# Fitting a minibinder around a tyrosine on PuuR

Let me begin with a tyrosine. It sat in a helix of our target, the HTH-type transcriptional regulator PuuR, with an arginine on either side, and our 94-residue minibinder gathered its side chains around it. Every structure and binding outcome I'll describe was computed rather than measured.

Here is the target: MQAENYIIAKIEKLCEKKNISRYRLAQKSGIAQSSISTLLNRKSVPTIQTLEKICDGLDITLAQFFTEDEEYPDLTSDQKQLLSDWNAMDDHQKELVKAYIQGVIRK

And here is the starting binder: SEAELNEILKQPVLAVVRARGRALAEEGGVPRAEVEEFVRLAEDTPMTPEQVLMSLRDYAEDLAKKYPTPEVARAVRATLREIARQERILAALR

Modelled complex:
Amino acid sequence: MQAENYIIAKIEKLCEKKNISRYRLAQKSGIAQSSISTLLNRKSVPTIQTLEKICDGLDITLAQFFTEDEEYPDLTSDQKQLLSDWNAMDDHQKELVKAYIQGVIRK
Amino acid sequence: SEAELNEILKQPVLAVVRARGRALAEEGGVPRAEVEEFVRLAEDTPMTPEQVLMSLRDYAEDLAKKYPTPEVARAVRATLREIARQERILAALR
């Protein structure tokens, strides 16, 4: 399973849980509605910047986006370990990891 | 299946979105290109029929704020009434 499929599925579940329309998510996130449509159709891979905007629109932090395991029971051991490591990081370490992830995904 | 039922129930809801979009443009005076983009994206975005109606409600309410005219207010009220009617129909069919 691709990491983007996990992220997109989580966005869908959070919209459902919070009762937020696709239209309202776009408005609150400051993202074009066409970009939300493209993302949800699995036609693009969200950047970290896009994910941060979406989290702002959902009124959660990036850390909170990854920490609700009970709503995503199909997380792998590797994914759970990544979340644990992220929560142990300070702000400087998190910025380094964000840059590294962005570099790997954009290749 | 639930996915099949959602797809069946979505079609009449999308027809409502198209009709209310036309009314917002023709009766409300909302720029046609703006409304047509919303309608196209409602058709293209993966959503349940309930989620389509929720998006239309939020859009209509934002239009009333963006275009505070009697014509838009009237068209938005009609749109909200139709959304409520469709939500009751969907609740009865579930």

That tyrosine was the target's Tyr23, between Arg22 and Arg24. The binder approached it with Phe38 from helix 2, and with Ser55, Asp58, Tyr59 and Asp62 from helix 3. Farther along the site, the loop joining those helices lay against the target's Arg22, Ser37, Leu40 and Asn41.

All edits were to the binder. Each mutant was built on the best design up to that point, the running best, and compared with it.

## Leu41Gln and Tyr59Phe

The Leu41Gln, Tyr59Phe mutant showed greatly reduced predicted binding to the target. The binder's Leu41, in helix 2, had rested against the target's Gln33 and Ser34, while its Tyr59, in helix 3, leaned on the target's Tyr23. The mutant could not be placed reliably, so I have no new contacts to describe. A polar amide may have been a poor substitute for leucine's hydrocarbon surface, but this pair did not separate the two edits.

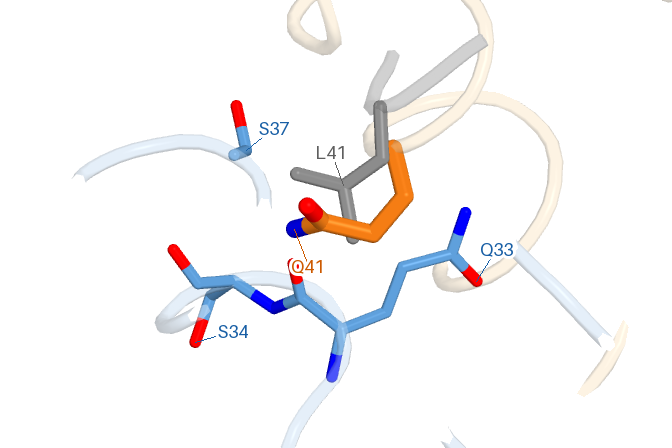
Leu41Gln beside the target's Gln33, Ser34 and Ser37, with the old side chain in gray, the new one in orange and target residues in blue. The close-ups each come from a single predicted structure, whose polar contacts are dashed; a bond that most other predictions lack is treated as absent in the text.

## Leu41Ile and Asp58Trp

With Leu41Ile and Asp58Trp in place, the binder was predicted to hold the target far more loosely. The binder's Asp58, in helix 3, had hydrogen-bonded to the target's Ser21, touched Tyr23 and formed a salt bridge with Arg24. Tryptophan brought bulk and removed the charge, while isoleucine moved a branch closer to the backbone at position 41. Either could have disturbed the fit, and no dependable arrangement emerged.

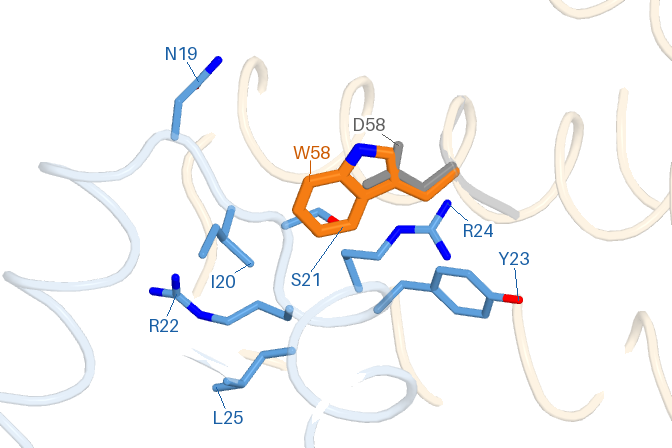
Asp58Trp, overlaid on the earlier design's pose, near the target's Ser21, Tyr23 and Arg24.

## Leu41Asp and Asp58Glu

Carrying Leu41Asp and Asp58Glu, the binder was severely impaired in predicted binding relative to the running best. Its position on the target became uncertain. Glutamate kept the charge that had faced the target's Arg24 but extended it by a carbon, and aspartate put a charge where leucine had met the target's Gln33 and Ser34. Shielding a charge from water is costly, which may have contributed.

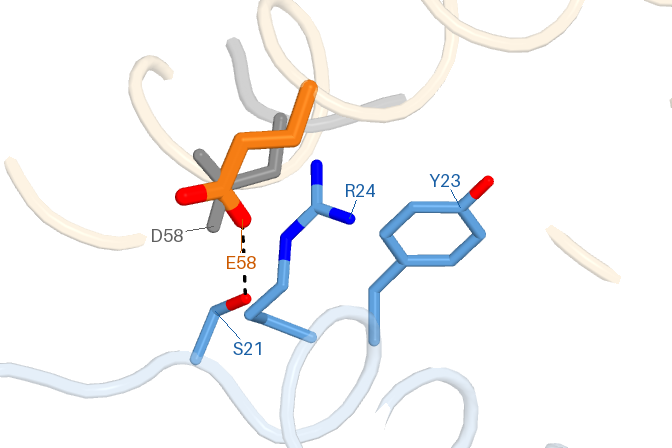
Asp58Glu with the target's Ser21, Tyr23 and Arg24.

## Phe38Trp and Asp44Tyr

In comparison to the running best, the binder carrying Phe38Trp and Asp44Tyr showed a large loss of computed affinity. Both edits were in helix 2. Tryptophan still met the target's Tyr23, as phenylalanine had. The binder's Asp44 had made a backbone hydrogen bond to the target's Asn41; tyrosine also hydrogen-bonded there, and lay against both Asn41 and Ser37.

Locally, that looked reasonable. But the binder's Ser55 lost its hydrogen bond to the backbone of the target's Tyr23, so I suspect the larger rings disturbed the seating of helix 3.

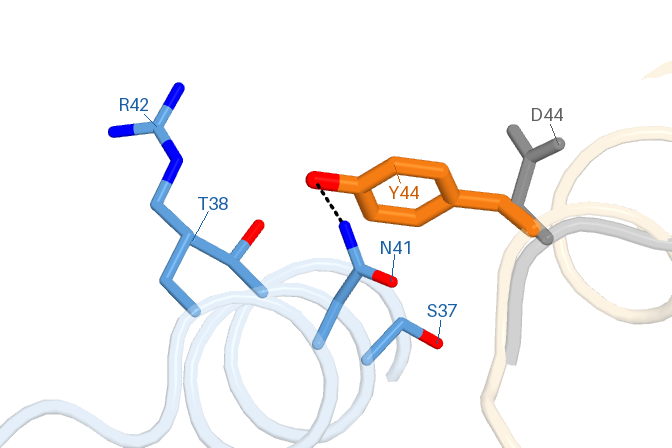
Asp44Tyr beside the target's Ser37, Thr38, Asn41 and Arg42.

## Met54Gln

If I had to sum up the prediction for Met54Gln, I'd say much worse. The binder's Met54, in helix 3, had lain along the target's loop at Asn19, Ile20 and Ser21. Glutamine has similar reach but a polar tip, and the mutant found no convincing placement. Perhaps, in this setting, the amide could not repay the loss of methionine's nonpolar contact.

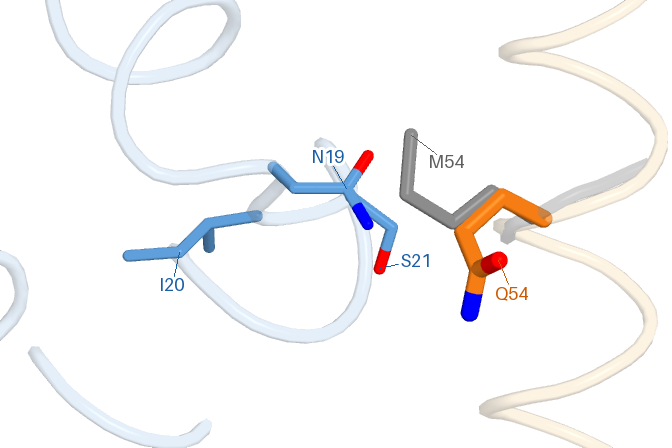
Met54Gln, overlaid on the earlier design's pose, beside the target's Asn19, Ile20 and Ser21.

## Pro46Asp

The predicted binding call for Pro46Asp was a large loss. The binder's Pro46, in the connecting loop, had sat against the target's Leu40 and Asn41, and with aspartate the modelled complex became unreliable. Proline both restrains a backbone and offers a small nonpolar surface. Aspartate probably gave up both benefits while bringing a charge close to a leucine.

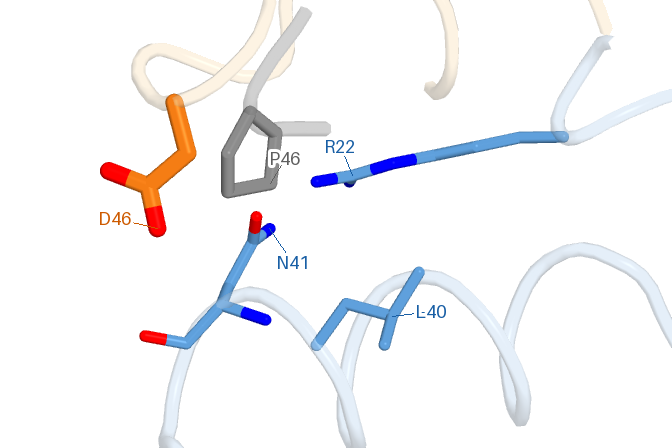
Pro46Asp with the target's Arg22, Leu40 and Asn41.

## Phe38Leu and Tyr59Phe

The Phe38Leu, Tyr59Phe mutant showed improved predicted binding and became the running best. Both new side chains kept contact with the target's Tyr23, and the neighbors adjusted. The binder's Leu41 left the target's Ser34 and reached Tyr23, its Glu37 met Gln33, and its Asp44 added a backbone hydrogen bond to the target's Ser37.

Trimming a ring to leucine and removing a hydroxyl may have let helix 2 settle differently, though I can't credit either edit alone. Notice that Tyr59Phe had also been in our opening mutant, so it was evidently acceptable in different company.

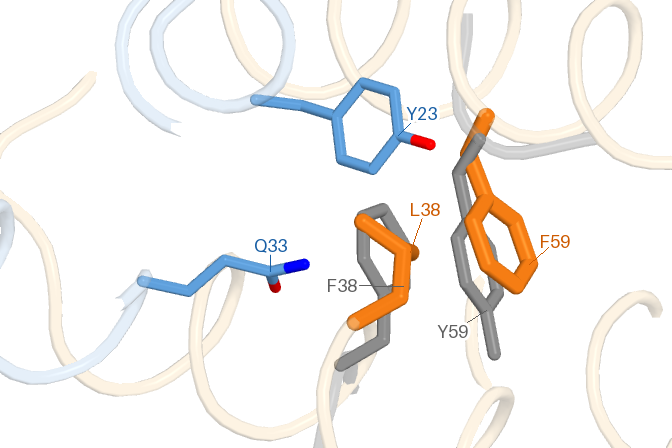
Phe38Leu and Tyr59Phe with the target's Tyr23 and Gln33.

## Glu37Tyr

Once Glu37Tyr was introduced, the binder was predicted to hold the target more loosely. The binder's Glu37, in helix 2, had touched the target's Gln33, and tyrosine reached Tyr23 as well. The binder's Arg40 also gained contact with Gln33, and its Ser55 with Tyr23.

However, the binder's Asp44 lost its backbone hydrogen bond to the target's Ser37, and its Thr45 no longer nestled against Arg22 and Ser37. Extra contact at one end seems to have come at the expense of the other.

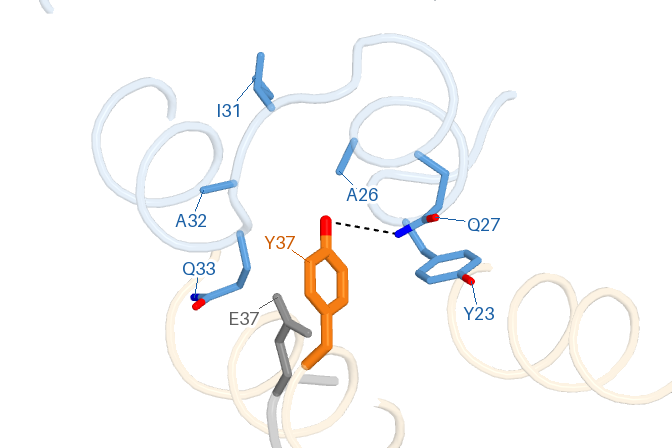
Glu37Tyr near the target's Tyr23, Gln27 and Gln33.

## Asp44Val and Asp58Leu

Carrying Asp44Val and Asp58Leu, the binder was greatly impaired in modelled binding, with no trustworthy placement. The binder's Asp44 had bonded to the target's Ser37 and Asn41 through its backbone, which valine could do in principle, although valine is less comfortable in a helix. Leucine at position 58 could not reproduce aspartate's side-chain hydrogen bond to the target's Ser21. Both edits also removed negative charge facing an arginine-bearing site.

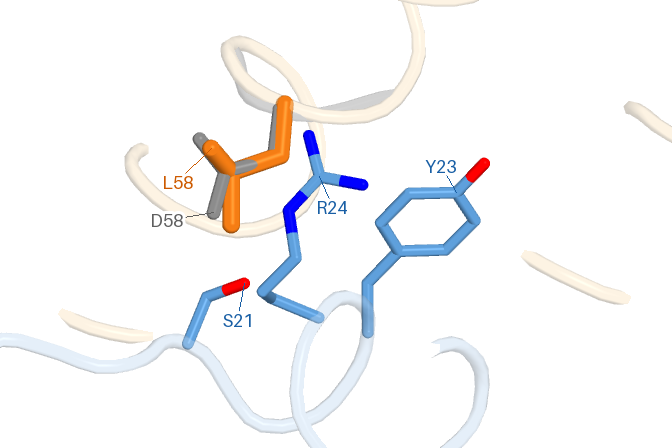
Asp58Leu, overlaid on the earlier design's pose, beside the target's Ser21, Tyr23 and Arg24.

## Leu38Met and Asp58Glu

Against the running best, the binder carrying Leu38Met and Asp58Glu showed a large loss of predicted affinity. Leucine had sat against the target's Tyr23, whereas methionine only grazed Tyr23 and Gln33. Glutamate preserved aspartate's hydrogen bond to the target's Ser21 and its contact with Tyr23 and Arg24, but the binder's Ser55 lost a hydrogen bond to the backbone of Arg22. A looser fit at position 38, or a longer acid nudging helix 3, could have been responsible.

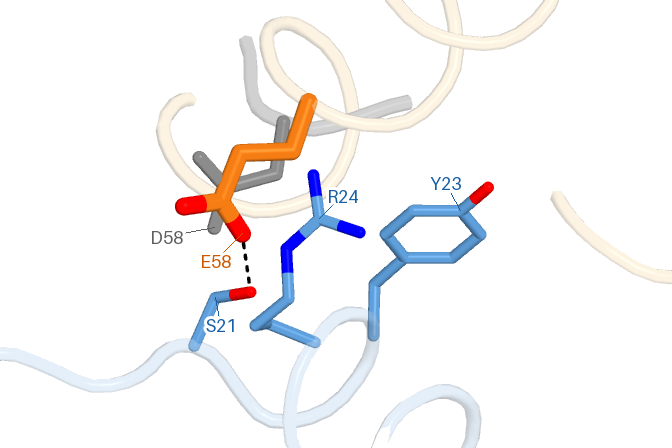
Asp58Glu alongside the target's Ser21, Tyr23 and Arg24.

## Met54Ser and Phe59Tyr

My short verdict on Met54Ser with Phe59Tyr would be far worse, as computed. The binder's Met54 now touched the target's Asn19 and Ser21, and serine was probably too short to span that gap. Tyrosine restored the hydroxyl on the ring next to the target's Tyr23. With the mutant's position unresolved, I couldn't divide the loss between them.

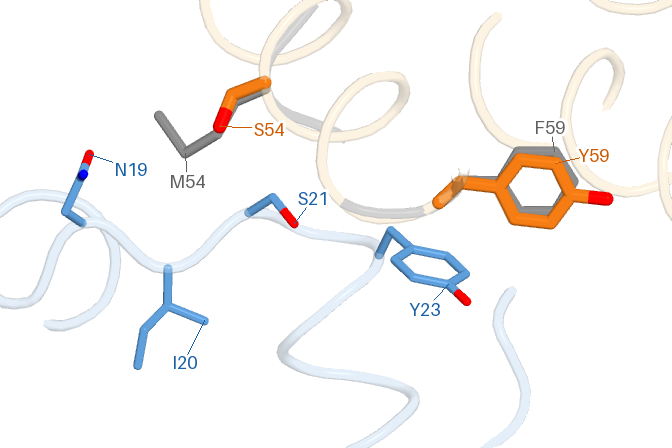
Met54Ser and Phe59Tyr, overlaid on the earlier design's pose, with the target's Asn19, Ile20, Ser21 and Tyr23.

## Met54Gln with Leu38 and Phe59 in place

The computed binding call for Met54Gln on this running best was a large loss. Methionine's contacts with the target's Asn19 and Ser21 again gave way to an uncertain complex. The changes around the target's Tyr23 had apparently not been enough to accommodate an amide at this position.

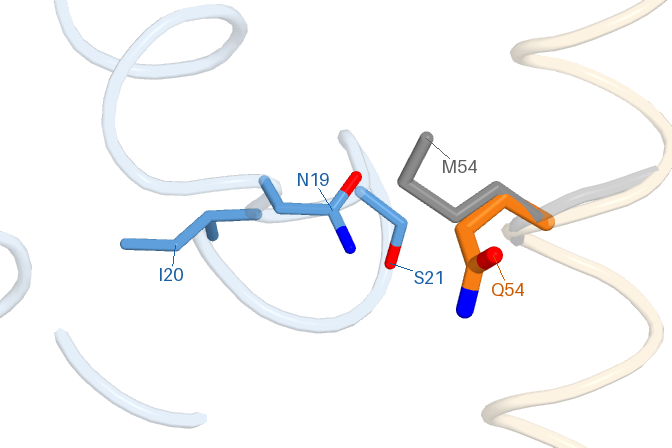
Met54Gln, superimposed on the earlier design's pose, with the target's Asn19, Ile20 and Ser21.

## Asp62Ala

The Asp62Ala mutant showed sharply reduced predicted binding. The binder's Asp62, in helix 3, had touched and hydrogen-bonded to the target's Tyr23 while forming a salt bridge with Arg24. Alanine's methyl group could supply neither polar interaction, and the binder no longer docked convincingly. Because this was a single edit, it gave us good reason to regard that carboxylate as an anchor.

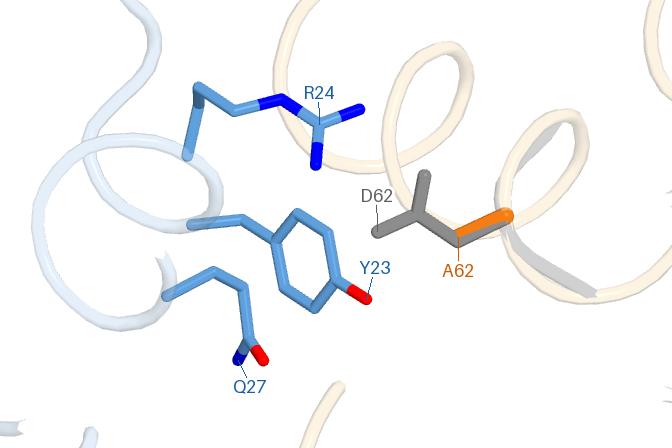
Asp62Ala, overlaid on the earlier design's pose, near the target's Tyr23, Arg24 and Gln27.

## Met54Ile and Asp62Asn

With Met54Ile and Asp62Asn, the binder was expected to hold the target much more loosely, and no clear arrangement emerged. Asparagine kept roughly aspartate's shape but lacked the charge for a salt bridge with the target's Arg24. Isoleucine was shorter and more branched than the methionine that had reached the target's Asn19 and Ser21. Losing the charge fitted the alanine result, although isoleucine may have shared the blame.

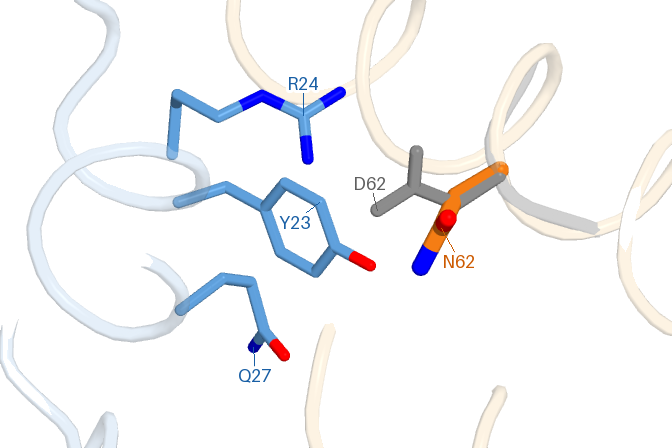
Asp62Asn, overlaid on the earlier design's pose, near the target's Tyr23, Arg24 and Gln27.

## Glu37Arg

Carrying Glu37Arg, the binder was heavily impaired in predicted binding and could not be positioned with any certainty. Glutamate's contact with the neutral Gln33 of the target hardly explained so large an effect. Reversing the charge may have been unfavorable near the target's arginines, or may have upset interactions within the binder itself.

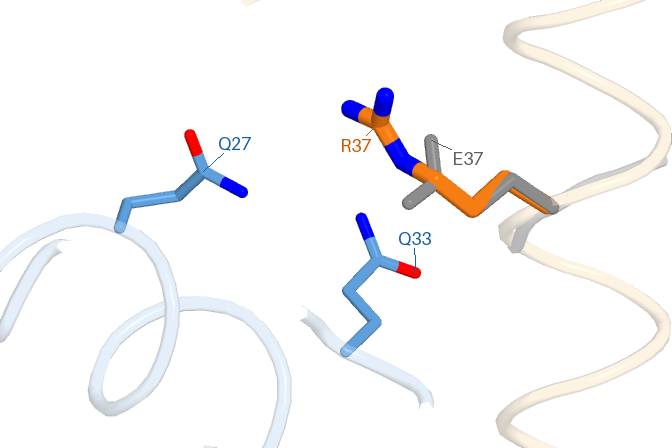
Glu37Arg, overlaid on the earlier design's pose, with the target's Gln27 and Gln33.

## Asp58Asn

In comparison to the running best, the binder carrying Asp58Asn showed a steep loss of modelled affinity. Aspartate had hydrogen-bonded to the target's Ser21 and lain against Tyr23 and Arg24. Asparagine has nearly the same size and can still form hydrogen bonds, yet it yielded no reliable complex. I infer that negative charge mattered here, and the glutamate mutants hinted, less cleanly, that length did too.

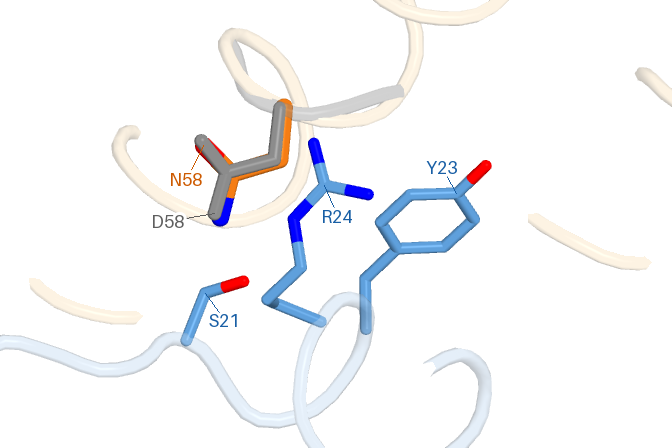
Asp58Asn, overlaid on the earlier design's pose, beside the target's Ser21, Tyr23 and Arg24.

## Leu41Phe and Met54Gln

If I had to sum up the prediction for Leu41Phe with Met54Gln in a word, it'd be better, and this became the running best. Leucine had touched the target's Tyr23 and Gln33; phenylalanine kept those and extended to Arg22, Ile36 and Ser37. Glutamine stayed against the target's Ser21 and hydrogen-bonded to both the backbone and the side chain of Asn19, where methionine had simply rested.

The binder's Ser55 gained contact with the target's Tyr23 but lost its hydrogen bond to Arg22's backbone, and its Thr45 slipped away from Arg22.

Remember that Met54Gln alone had been much worse on this same background. The broader ring may have steadied the binder enough for glutamine to find its partners. Leu41Phe was never tried alone, so whether glutamine helped or was merely tolerated remained open.

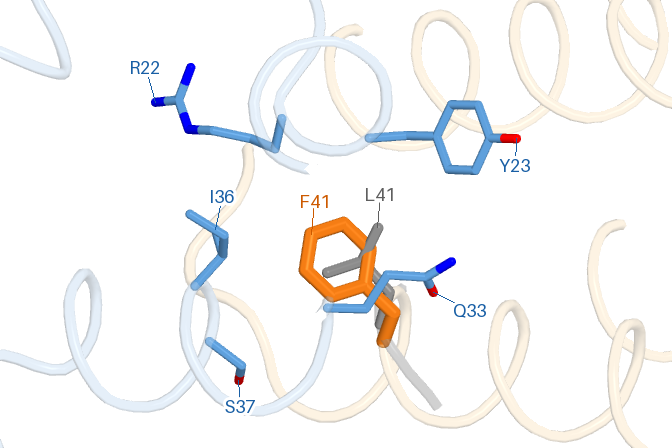
Leu41Phe among the target's Arg22, Tyr23, Gln33, Ile36 and Ser37.

## Glu37Lys

The predicted binding call for Glu37Lys was a large loss. Replacing the glutamate beside the target's Gln33 left the binder without a credible placement, just as arginine had. Tyrosine had removed the negative charge and done less harm, while both positive replacements did much more. That suggested an electrostatic cause, although the contacts identified no charged partner.

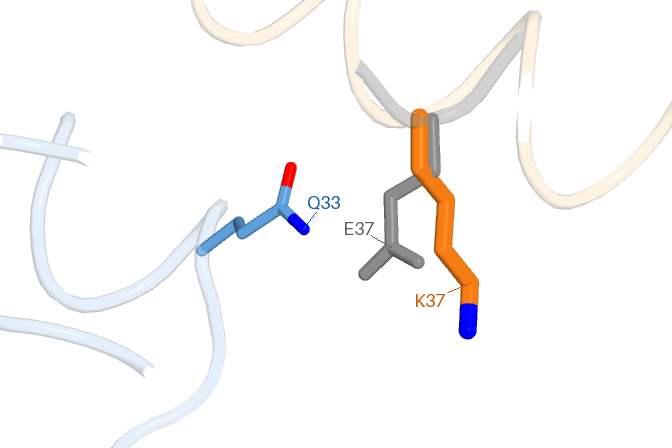
Glu37Lys, overlaid on the earlier design's pose, beside the target's Gln33.

## Leu38Phe

The Leu38Phe mutant showed improved predicted binding and became the running best. The edit restored the binder's original residue, which met the target's Tyr23 as leucine had. Some contacts actually receded: the binder's Phe41 left the target's Ser37, and its Ser55 and Asp62 lay less closely against Tyr23, though both hydrogen-bonded to it.

The contacts therefore didn't explain the gain. An aromatic ring may simply have suited Tyr23 better in these surroundings, which made me wary of crediting leucine for the earlier improvement.

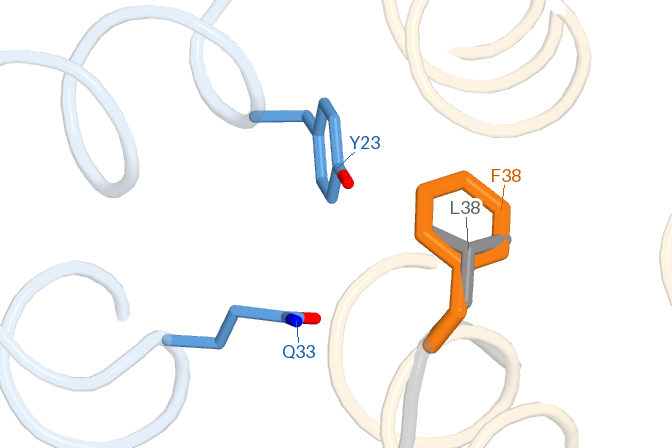
Leu38Phe with the target's Tyr23 and Gln33.

## The design and its site

That mutant was the best overall, with a confidently modelled interface and far better predicted binding than the start. It retained Leu41Phe, Met54Gln and Tyr59Phe.

Here is its sequence: SEAELNEILKQPVLAVVRARGRALAEEGGVPRAEVEEFVRFAEDTPMTPEQVLQSLRDFAEDLAKKYPTPEVARAVRATLREIARQERILAALR

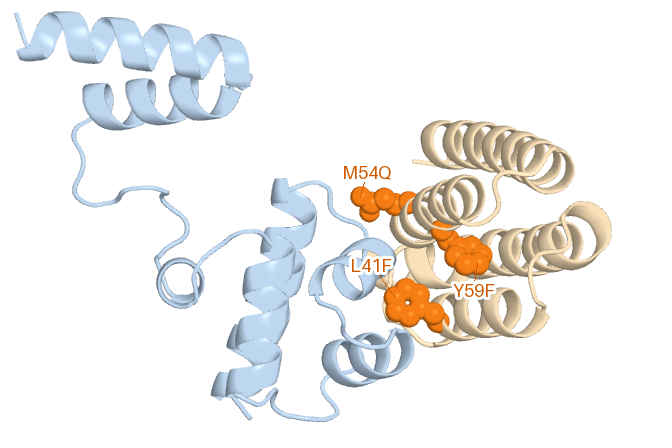
The whole final complex, with the target in pale blue, the binder in pale orange and side chains that differ from the start as orange spheres.

So what did this target want? The predictions favored nonpolar rings around its Tyr23, with phenylalanine at binder positions 38, 41 and 59, and the ring at 41 also reaching the target's Arg22, Gln33 and Ile36. They favored short, negatively charged side chains at binder positions 58 and 62, facing the target's Ser21, Tyr23 and Arg24. Glutamine at 54 suited the target's Asn19, but was favored only alongside Phe41.

They also favored keeping the binder's Glu37 and Pro46, and the best design preserved hydrogen bonds from its Asp44 backbone, Thr45 and Ser55. The edits to avoid, on these predictions, were neutralizing either helix 3 aspartate, putting a positive charge at 37 and replacing the loop proline with an acid. Polar residues at 41 and added bulk at 44 or 58 also looked unfavorable, though they were only tried in pairs.